# Side-chain recognition between a minibinder and a Bacillus integrase

The target is a site-specific integrase from Bacillus.

Target sequence: MENISAPKVRKKEMKYYEAEEAQKCIQELYAREPIHWRLYFLAAMIGGLRRGEAIALEWDKDVDFEEGGFHVTRNIPKTVNDEAHIKEIKTIGSTRFVAMPDWYMDELKEYQMIWKREKFRLGDAWEGGDKQYVFHGGTGKPFYYTTPTYRWSKFAKKIDLKYIRLHDLRHTMVTLLIEEGAHFSTI

Starting minibinder: DEREKEREEEIINIKAQLHLVEIFQFILEERLKRNGGKGAEEIKKMLKALEKEKEKLKKKLKKLKAQ

Folding the sequences together gives this model.
């Protein structure tokens, strides 16, 4: 095959959902996804969390119900072991607080109750140990690092919207803020 | 039944619209805190319009749940 791949120099493009697409995406998340996946993807879409940042969230360290948001201090960029063990957790140099809407935090609180019941139900079958990963694969271990990307791909292809990558989803709210500011200025 | 399924889908749709309205309110309120003076009146007008839309959606949701 001849070398007819992508151009040598490409403009950096960001893909994102516009307001109507974001509404449809939210509607489909409530219609199709269980609460923990919905909350995971909404953390990316609203809060701009990267995949590994959301995977790394722990209830007791990172969720701030008083201030209403997340302290983003760690990242799980890869899972290297075939047994789905976390190779390492890194604090990326961009520590920040991410404020979240009250309705999101209310649903997160609801999910925390479900999370606690599931941990109790599993007893010795719980594999998370003392870690309190908000988003886990069913037994307390954080998602394998590519699982959210795969899950998003399947969801995004089903919902009859243009396809954007999970990585791109986190740009939605920044872009909507700029777009809606311009829109409201012309009213 | 088809009627019940359509009602449930509309409830989900309205909840999604409410969340989007609340996201926009959240963003505009944060901008108001940071900017202070310039554009503040436009932001306040937008927030007032969003509050009216939110109340309209809440009434519609209440009617659907009462059926």
């Amino acid at each position: 095959m001849e070398n007819i791949s992508a151009p040598k120099v490409r403009k950096k493009e960001m893909k994102y959902y516009e307001a109507e697409e974001a509404q449809k995406c939210i509607q489909e998340l409530y219609a199709r996804e269980p609460i923990h996946w919905r909350l995971y993807f909404l953390a990316a879409m609203i809060g701009g969390l990267r995949r590994g940042e959301a995977i790394a969230l722990e209830w007791d360290k990172d969720v701030d119900f008083e201030e209403g948001g997340f302290h983003v201090t760690r990242n799980i960029p890869k899972t290297v072991n075939d047994e789905a063990h976390i190779k390492e957790i890194k604090t990326i140099g961009s520590t920040r607080f991410v404020a979240m809407p009250d309705w999101y935090m209310d649903e997160l609180k609801e999910y925390q109750m479900i999370w606690k019941r599931e941990k109790f139900r599993l007893g010795d079958a719980w594999e998370g140990g003392d870690k309190q990963y908000v988003f886990h694969g069913g037994t307390g271990k954080p998602f394998y690092y590519t699982t959210p990307t795969y899950r998003w791909s399947k969801f995004a292809k089903k919902i009859d919207l243009k396809y954007i990558r999970l990585h791109d989803l986190r740009h939605t709210m920044v872009t909507l803020l700029i777009e809606e500011g311009a829109h409201f200025s012309t009213i | 039944d088809e009627r019940e399924k359509e009602r449930e889908e509309e409830i989900i749709n309205i909840k999604a619209q409410l969340h989007l309205v609340e996201i926009f309110q959240f963003i505009l309120e944060e901008r108001l805190k940071r900017n202070g003076g310039k554009g503040a009146e436009e932001i306040k007008k937008m927030l007032k319009a969003l509050e009216k839309e939110k109340e309209k959606l809440k009434k519609k949701l209440k009617k659907l749940k009462a059926q």

All structures and binding effects described here are computed, not measured.

## 1. A16S/E22Q/I27F

A16S/E22Q/I27F is computed to be favorable and becomes the incumbent, the design carried forward. On the binder's first helix, S16 keeps alanine's contacts with target I26 and Q27 and adds a hydrogen bond to Q23. Q22, like the glutamate, rests against target W103. F27 retains target M173 and L177 and also reaches I46, suggesting a better-filled hydrophobic pocket, although no single substitution can be credited.

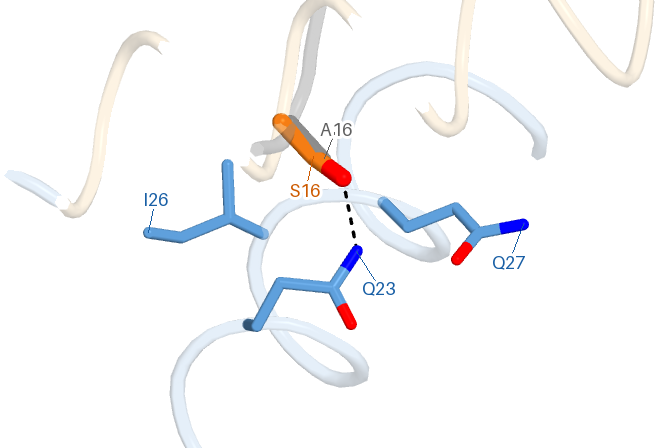
A16S beside target Q23, I26 and Q27, with the old side chain gray, the new one orange and target residues blue. Only one of the repeated predictions is pictured each time, with dashes for its possible hydrogen bonds; the description keeps to bonds found in a majority of the models.

## 2. Q17L/L20R

Q17L/L20R scores far below the incumbent. Both original side chains lie against target Q23, and binder L20 also meets target I26. The variant cannot be placed reliably, so a penalty for burying arginine's charge is only a possibility.

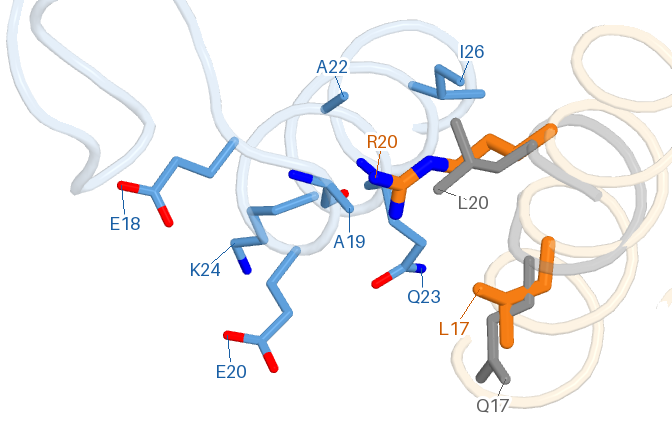
Q17L/L20R laid onto the earlier pose, near target E18, A19, E20, A22, Q23, K24 and I26.

## 3. A49V/E53K

A49V/E53K, on the second helix, is expected to help and is kept. Position 49 has no lasting target contact before or after. Unlike the glutamate, K53 lies against target I187 and hydrogen-bonds to its backbone, while binder L28 gains contact with target F184. Lysine is the likelier contributor, but is not tested alone.

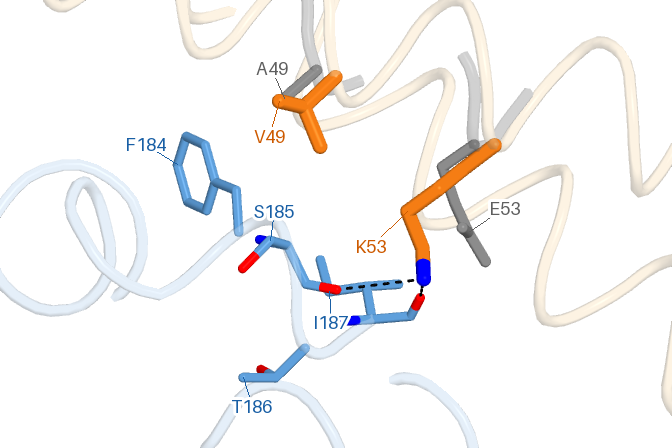
A49V/E53K with target F184, S185, T186 and I187.

## 4. F26A

F26A leaves predicted binding about unchanged and is not adopted. The first-helix phenylalanine covers target A99, M100 and P101, whereas alanine reaches only P101. New hydrogen bonds elsewhere, including one from binder S16 to target Q27, may offset the loss.

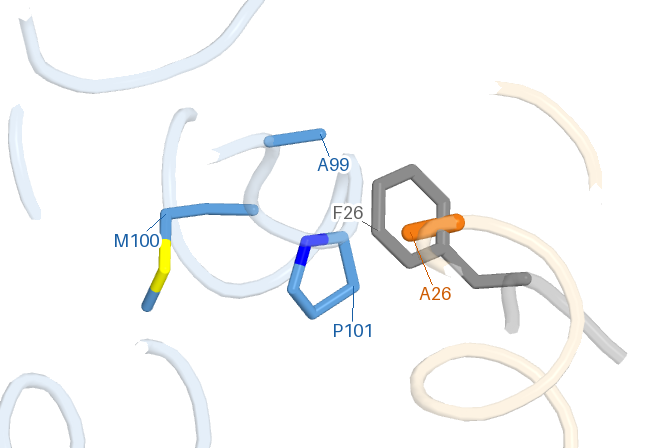
F26A opposite target A99, M100 and P101.

## 5. F27V

F27V is predicted to weaken binding sharply. Valine keeps target L177 but loses I46 and M173. The short, branched side chain probably leaves empty the hydrophobic space that the ring fills.

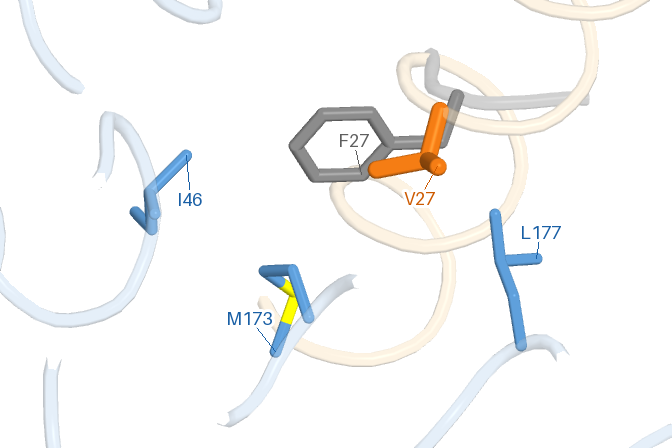
F27V with target I46, M173 and L177.

## 6. N13H/S16Q/M46Y

N13H/S16Q/M46Y underperforms by a wide margin in silico. In the incumbent, N13 and S16 hydrogen-bond to target Q23, and second-helix M46 touches target F184. All three replacements are larger and might crowd the interface, but no dependable complex emerges to show which matters.

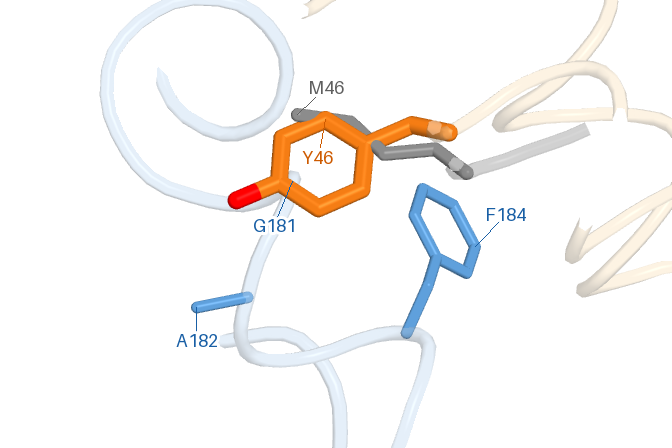
M46Y near target G181, A182 and F184.

## 7. S16K

On its own, S16K is computed to be strongly unfavorable. Serine fits against target I26 and Q27 while hydrogen-bonding to Q23, and the lysine variant has no convincing placement. Since alanine also fits here and the glutamine-containing variant fares poorly, the site appears to need a small residue.

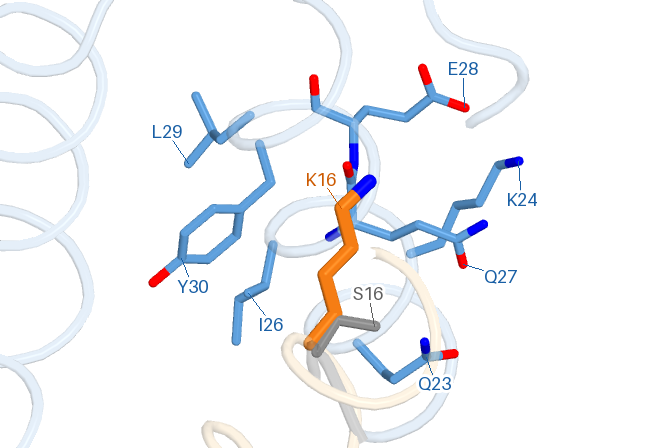
S16K superposed on the earlier pose, near target residues including Q23, I26, Q27 and Y30.

## 8. F27M/L50M/K53S

F27M/L50M/K53S scores below the incumbent. M27 keeps target M173 and L177 but trades I46 for V174. Binder M50 gains target F184 as binder L28 and M46 lose it. S53 preserves the hydrogen bond to target I187 without lysine's packing. The new contacts apparently fail to repay those lost, though the cost cannot be divided among the substitutions.

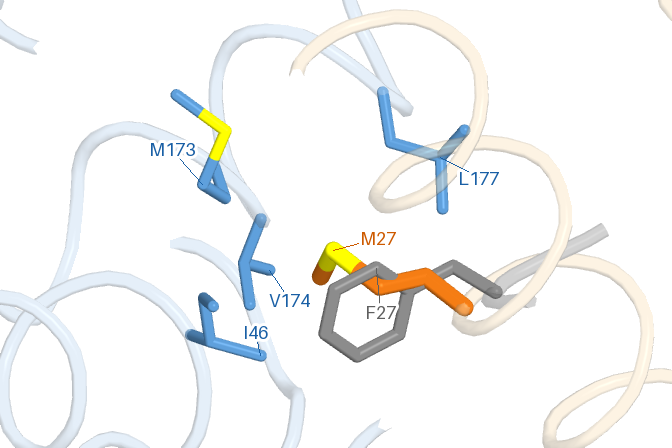
F27M with target I46, M173, V174 and L177.

## 9. H19R

H19R is predicted to strengthen binding greatly and is carried forward. Like histidine, this first-helix arginine contacts target Y30 and W103 and hydrogen-bonds to Y30. It also reaches target I26 and forms a salt bridge with E107, while binder I12 gains target A31. Arginine seems to suit the site because its long stem lines nonpolar surface and delivers a positive charge to the carboxylate.

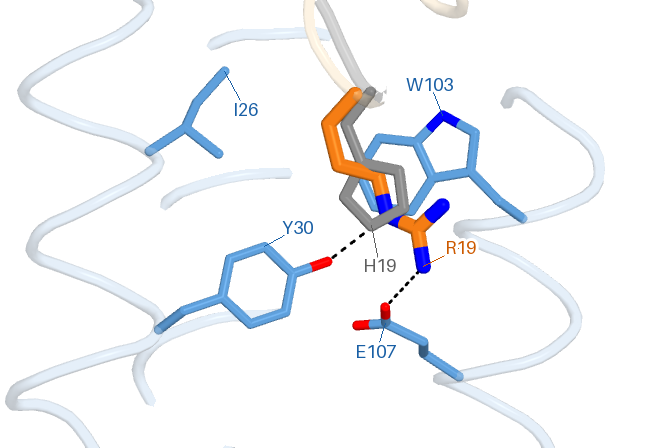
H19R among target I26, Y30, W103 and E107.

## 10. F26A

F26A, now made alongside R19, is expected to hurt. Alanine again gives up target A99 and M100. This time binder I12 also loses target A31, and binder N13 loses a hydrogen bond to target Q27. The contrast with step 4 shows that a substitution's computed cost can depend on the surrounding sequence.

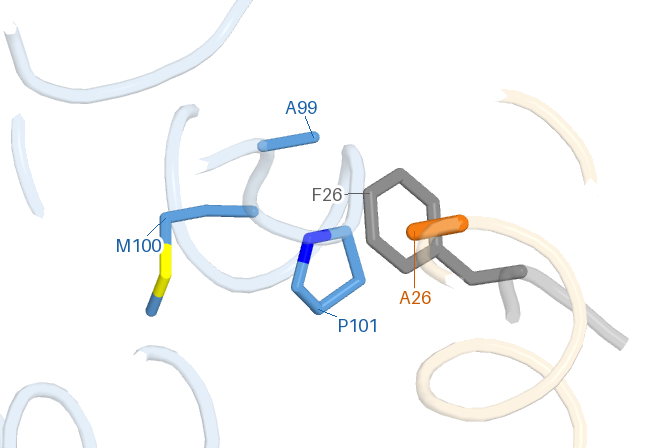
F26A beside target A99, M100 and P101.

## 11. K15I/F26V/F27Y

K15I/F26V/F27Y underperforms in silico. On the first helix, I15 loses lysine's contact with target Y30, while V26 retains the ring's partners. Y27 keeps target L177 but exchanges I46 and M173 for V174. Its hydroxyl may be poorly accommodated in a nonpolar pocket, although the other substitutions could share responsibility.

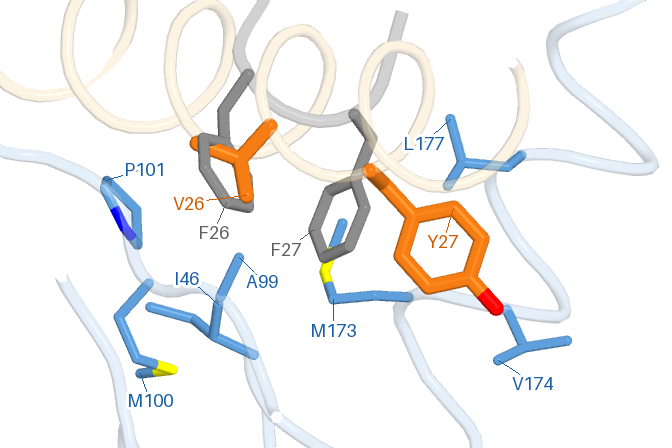
F26V/F27Y with target I46, A99, M100, P101, M173, V174 and L177.

## 12. K15L

K15L scores above the incumbent and is retained. Both lysine and leucine lie against target Y30, so the contacts alone do not explain the gain. Leucine may offer the aromatic ring a better nonpolar surface, and it favors helices more than the isoleucine of step 11 does.

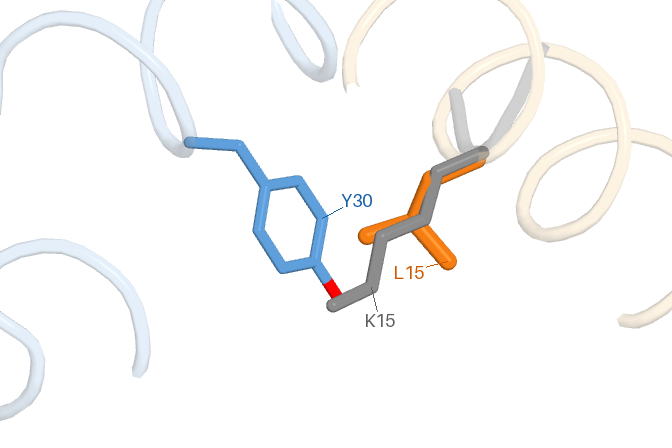
K15L next to target Y30.

## 13. L15Y/R19V/L20I

L15Y/R19V/L20I is computed to be highly unfavorable. In the incumbent, L15 meets target Y30, R19 pairs with target E107, and L20 touches target A19 and Q23. The variant's placement is uncertain. Valine cannot form the salt bridge, and two adjacent β-branched residues may also destabilize the helix.

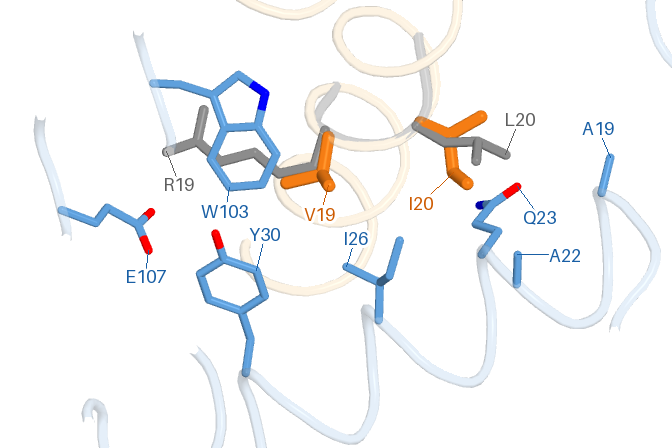
R19V/L20I with target A19, A22, Q23, I26, Y30, W103 and E107.

## 14. F26L

F26L is predicted to weaken binding. Leucine still spans target A99, M100 and P101, but binder I12, N13 and L15 lose their packing against target A31, Q27 and Y30, respectively. The ring may help seat the whole helix, which would also fit the distant losses seen with alanine.

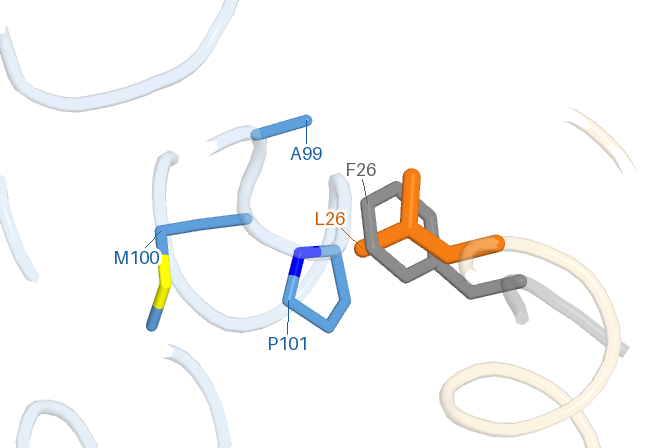
F26L opposite target A99, M100 and P101.

## 15. R19H/V21L

R19H/V21L scores far below the incumbent. Histidine keeps target I26, Y30 and W103 but forfeits the salt bridge to E107. Binder position 21 only grazes target I187 with either side chain. Read alongside step 9, this points to the loss of arginine as the probable cause.

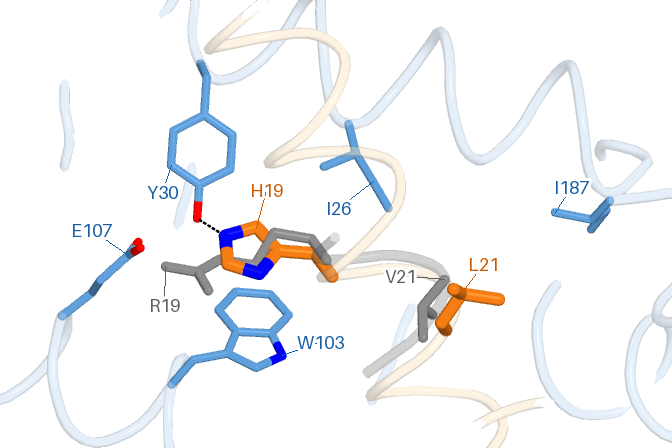
R19H/V21L with target I26, Y30, W103, E107 and I187.

## 16. R31Q

R31Q is computed to be roughly neutral, and the incumbent stays. Late in the first helix, arginine hydrogen-bonds to the backbone of target L177, whereas glutamine makes no persistent contact. That bond may be worth little, or a new contact between binder F24 and target M173 may compensate.

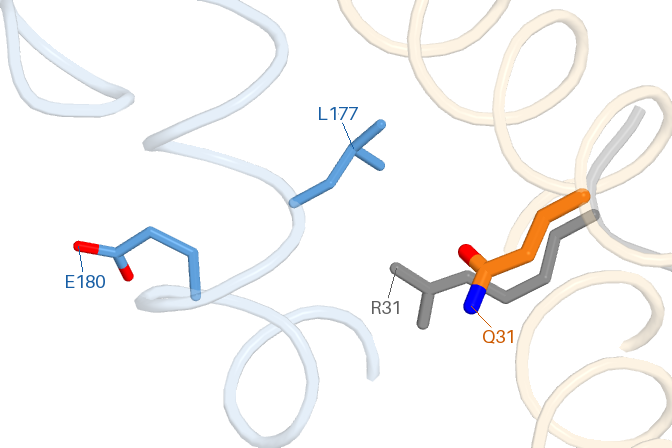
R31Q near target L177 and E180.

## 17. R19Y

R19Y is expected to hurt severely. Arginine's contacts with target I26, Y30, W103 and E107 give way to a complex that cannot be modelled with confidence. As with histidine, a ring seems a poor substitute for a flexible, positively charged chain, even among aromatic neighbors.

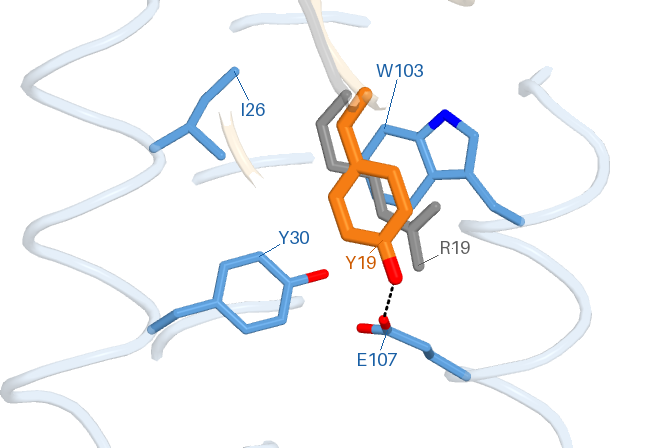
R19Y among target I26, Y30, W103 and E107.

## The resulting design and the target's preferences

The best design is the incumbent from step 12. It carries K15L/A16S/H19R/E22Q/I27F/A49V/E53K and far outperforms the starting design in silico.

Final sequence: DEREKEREEEIINILSQLRLVQIFQFFLEERLKRNGGKGAEEIKKMLKVLEKKKEKLKKKLKKLKAQ

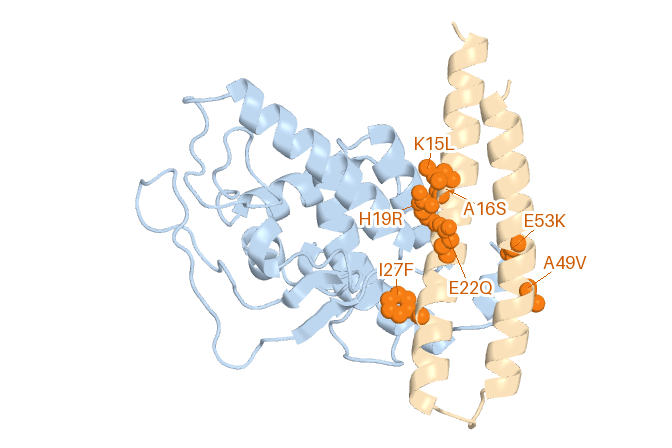
The final complex, with the target pale blue, the binder pale orange and side chains that differ from the start as orange spheres.

The predictions favor an interface carried mainly by the binder's first helix. The clearest preferences are arginine at 19, lying across target Y30 and W103 to reach E107, and phenylalanine at 27, against target I46, M173 and L177. They also favor a small residue such as serine at binder position 16, leucine at 15 against target Y30 and, once R19 is present, phenylalanine at 26 over target A99 to P101.

Binder I23, F24 and L28 add hydrophobic contacts but are never varied. On the second helix, K53 engages target I187, with support only from combined substitutions, while R31 on the first appears replaceable.

The predictions argue against long side chains at binder position 16, loss of arginine at 19, and smaller side chains at 26 or 27. Replacing binder L20, or placing methionine or tyrosine at 27, also looks risky, although these are tested only in combinations.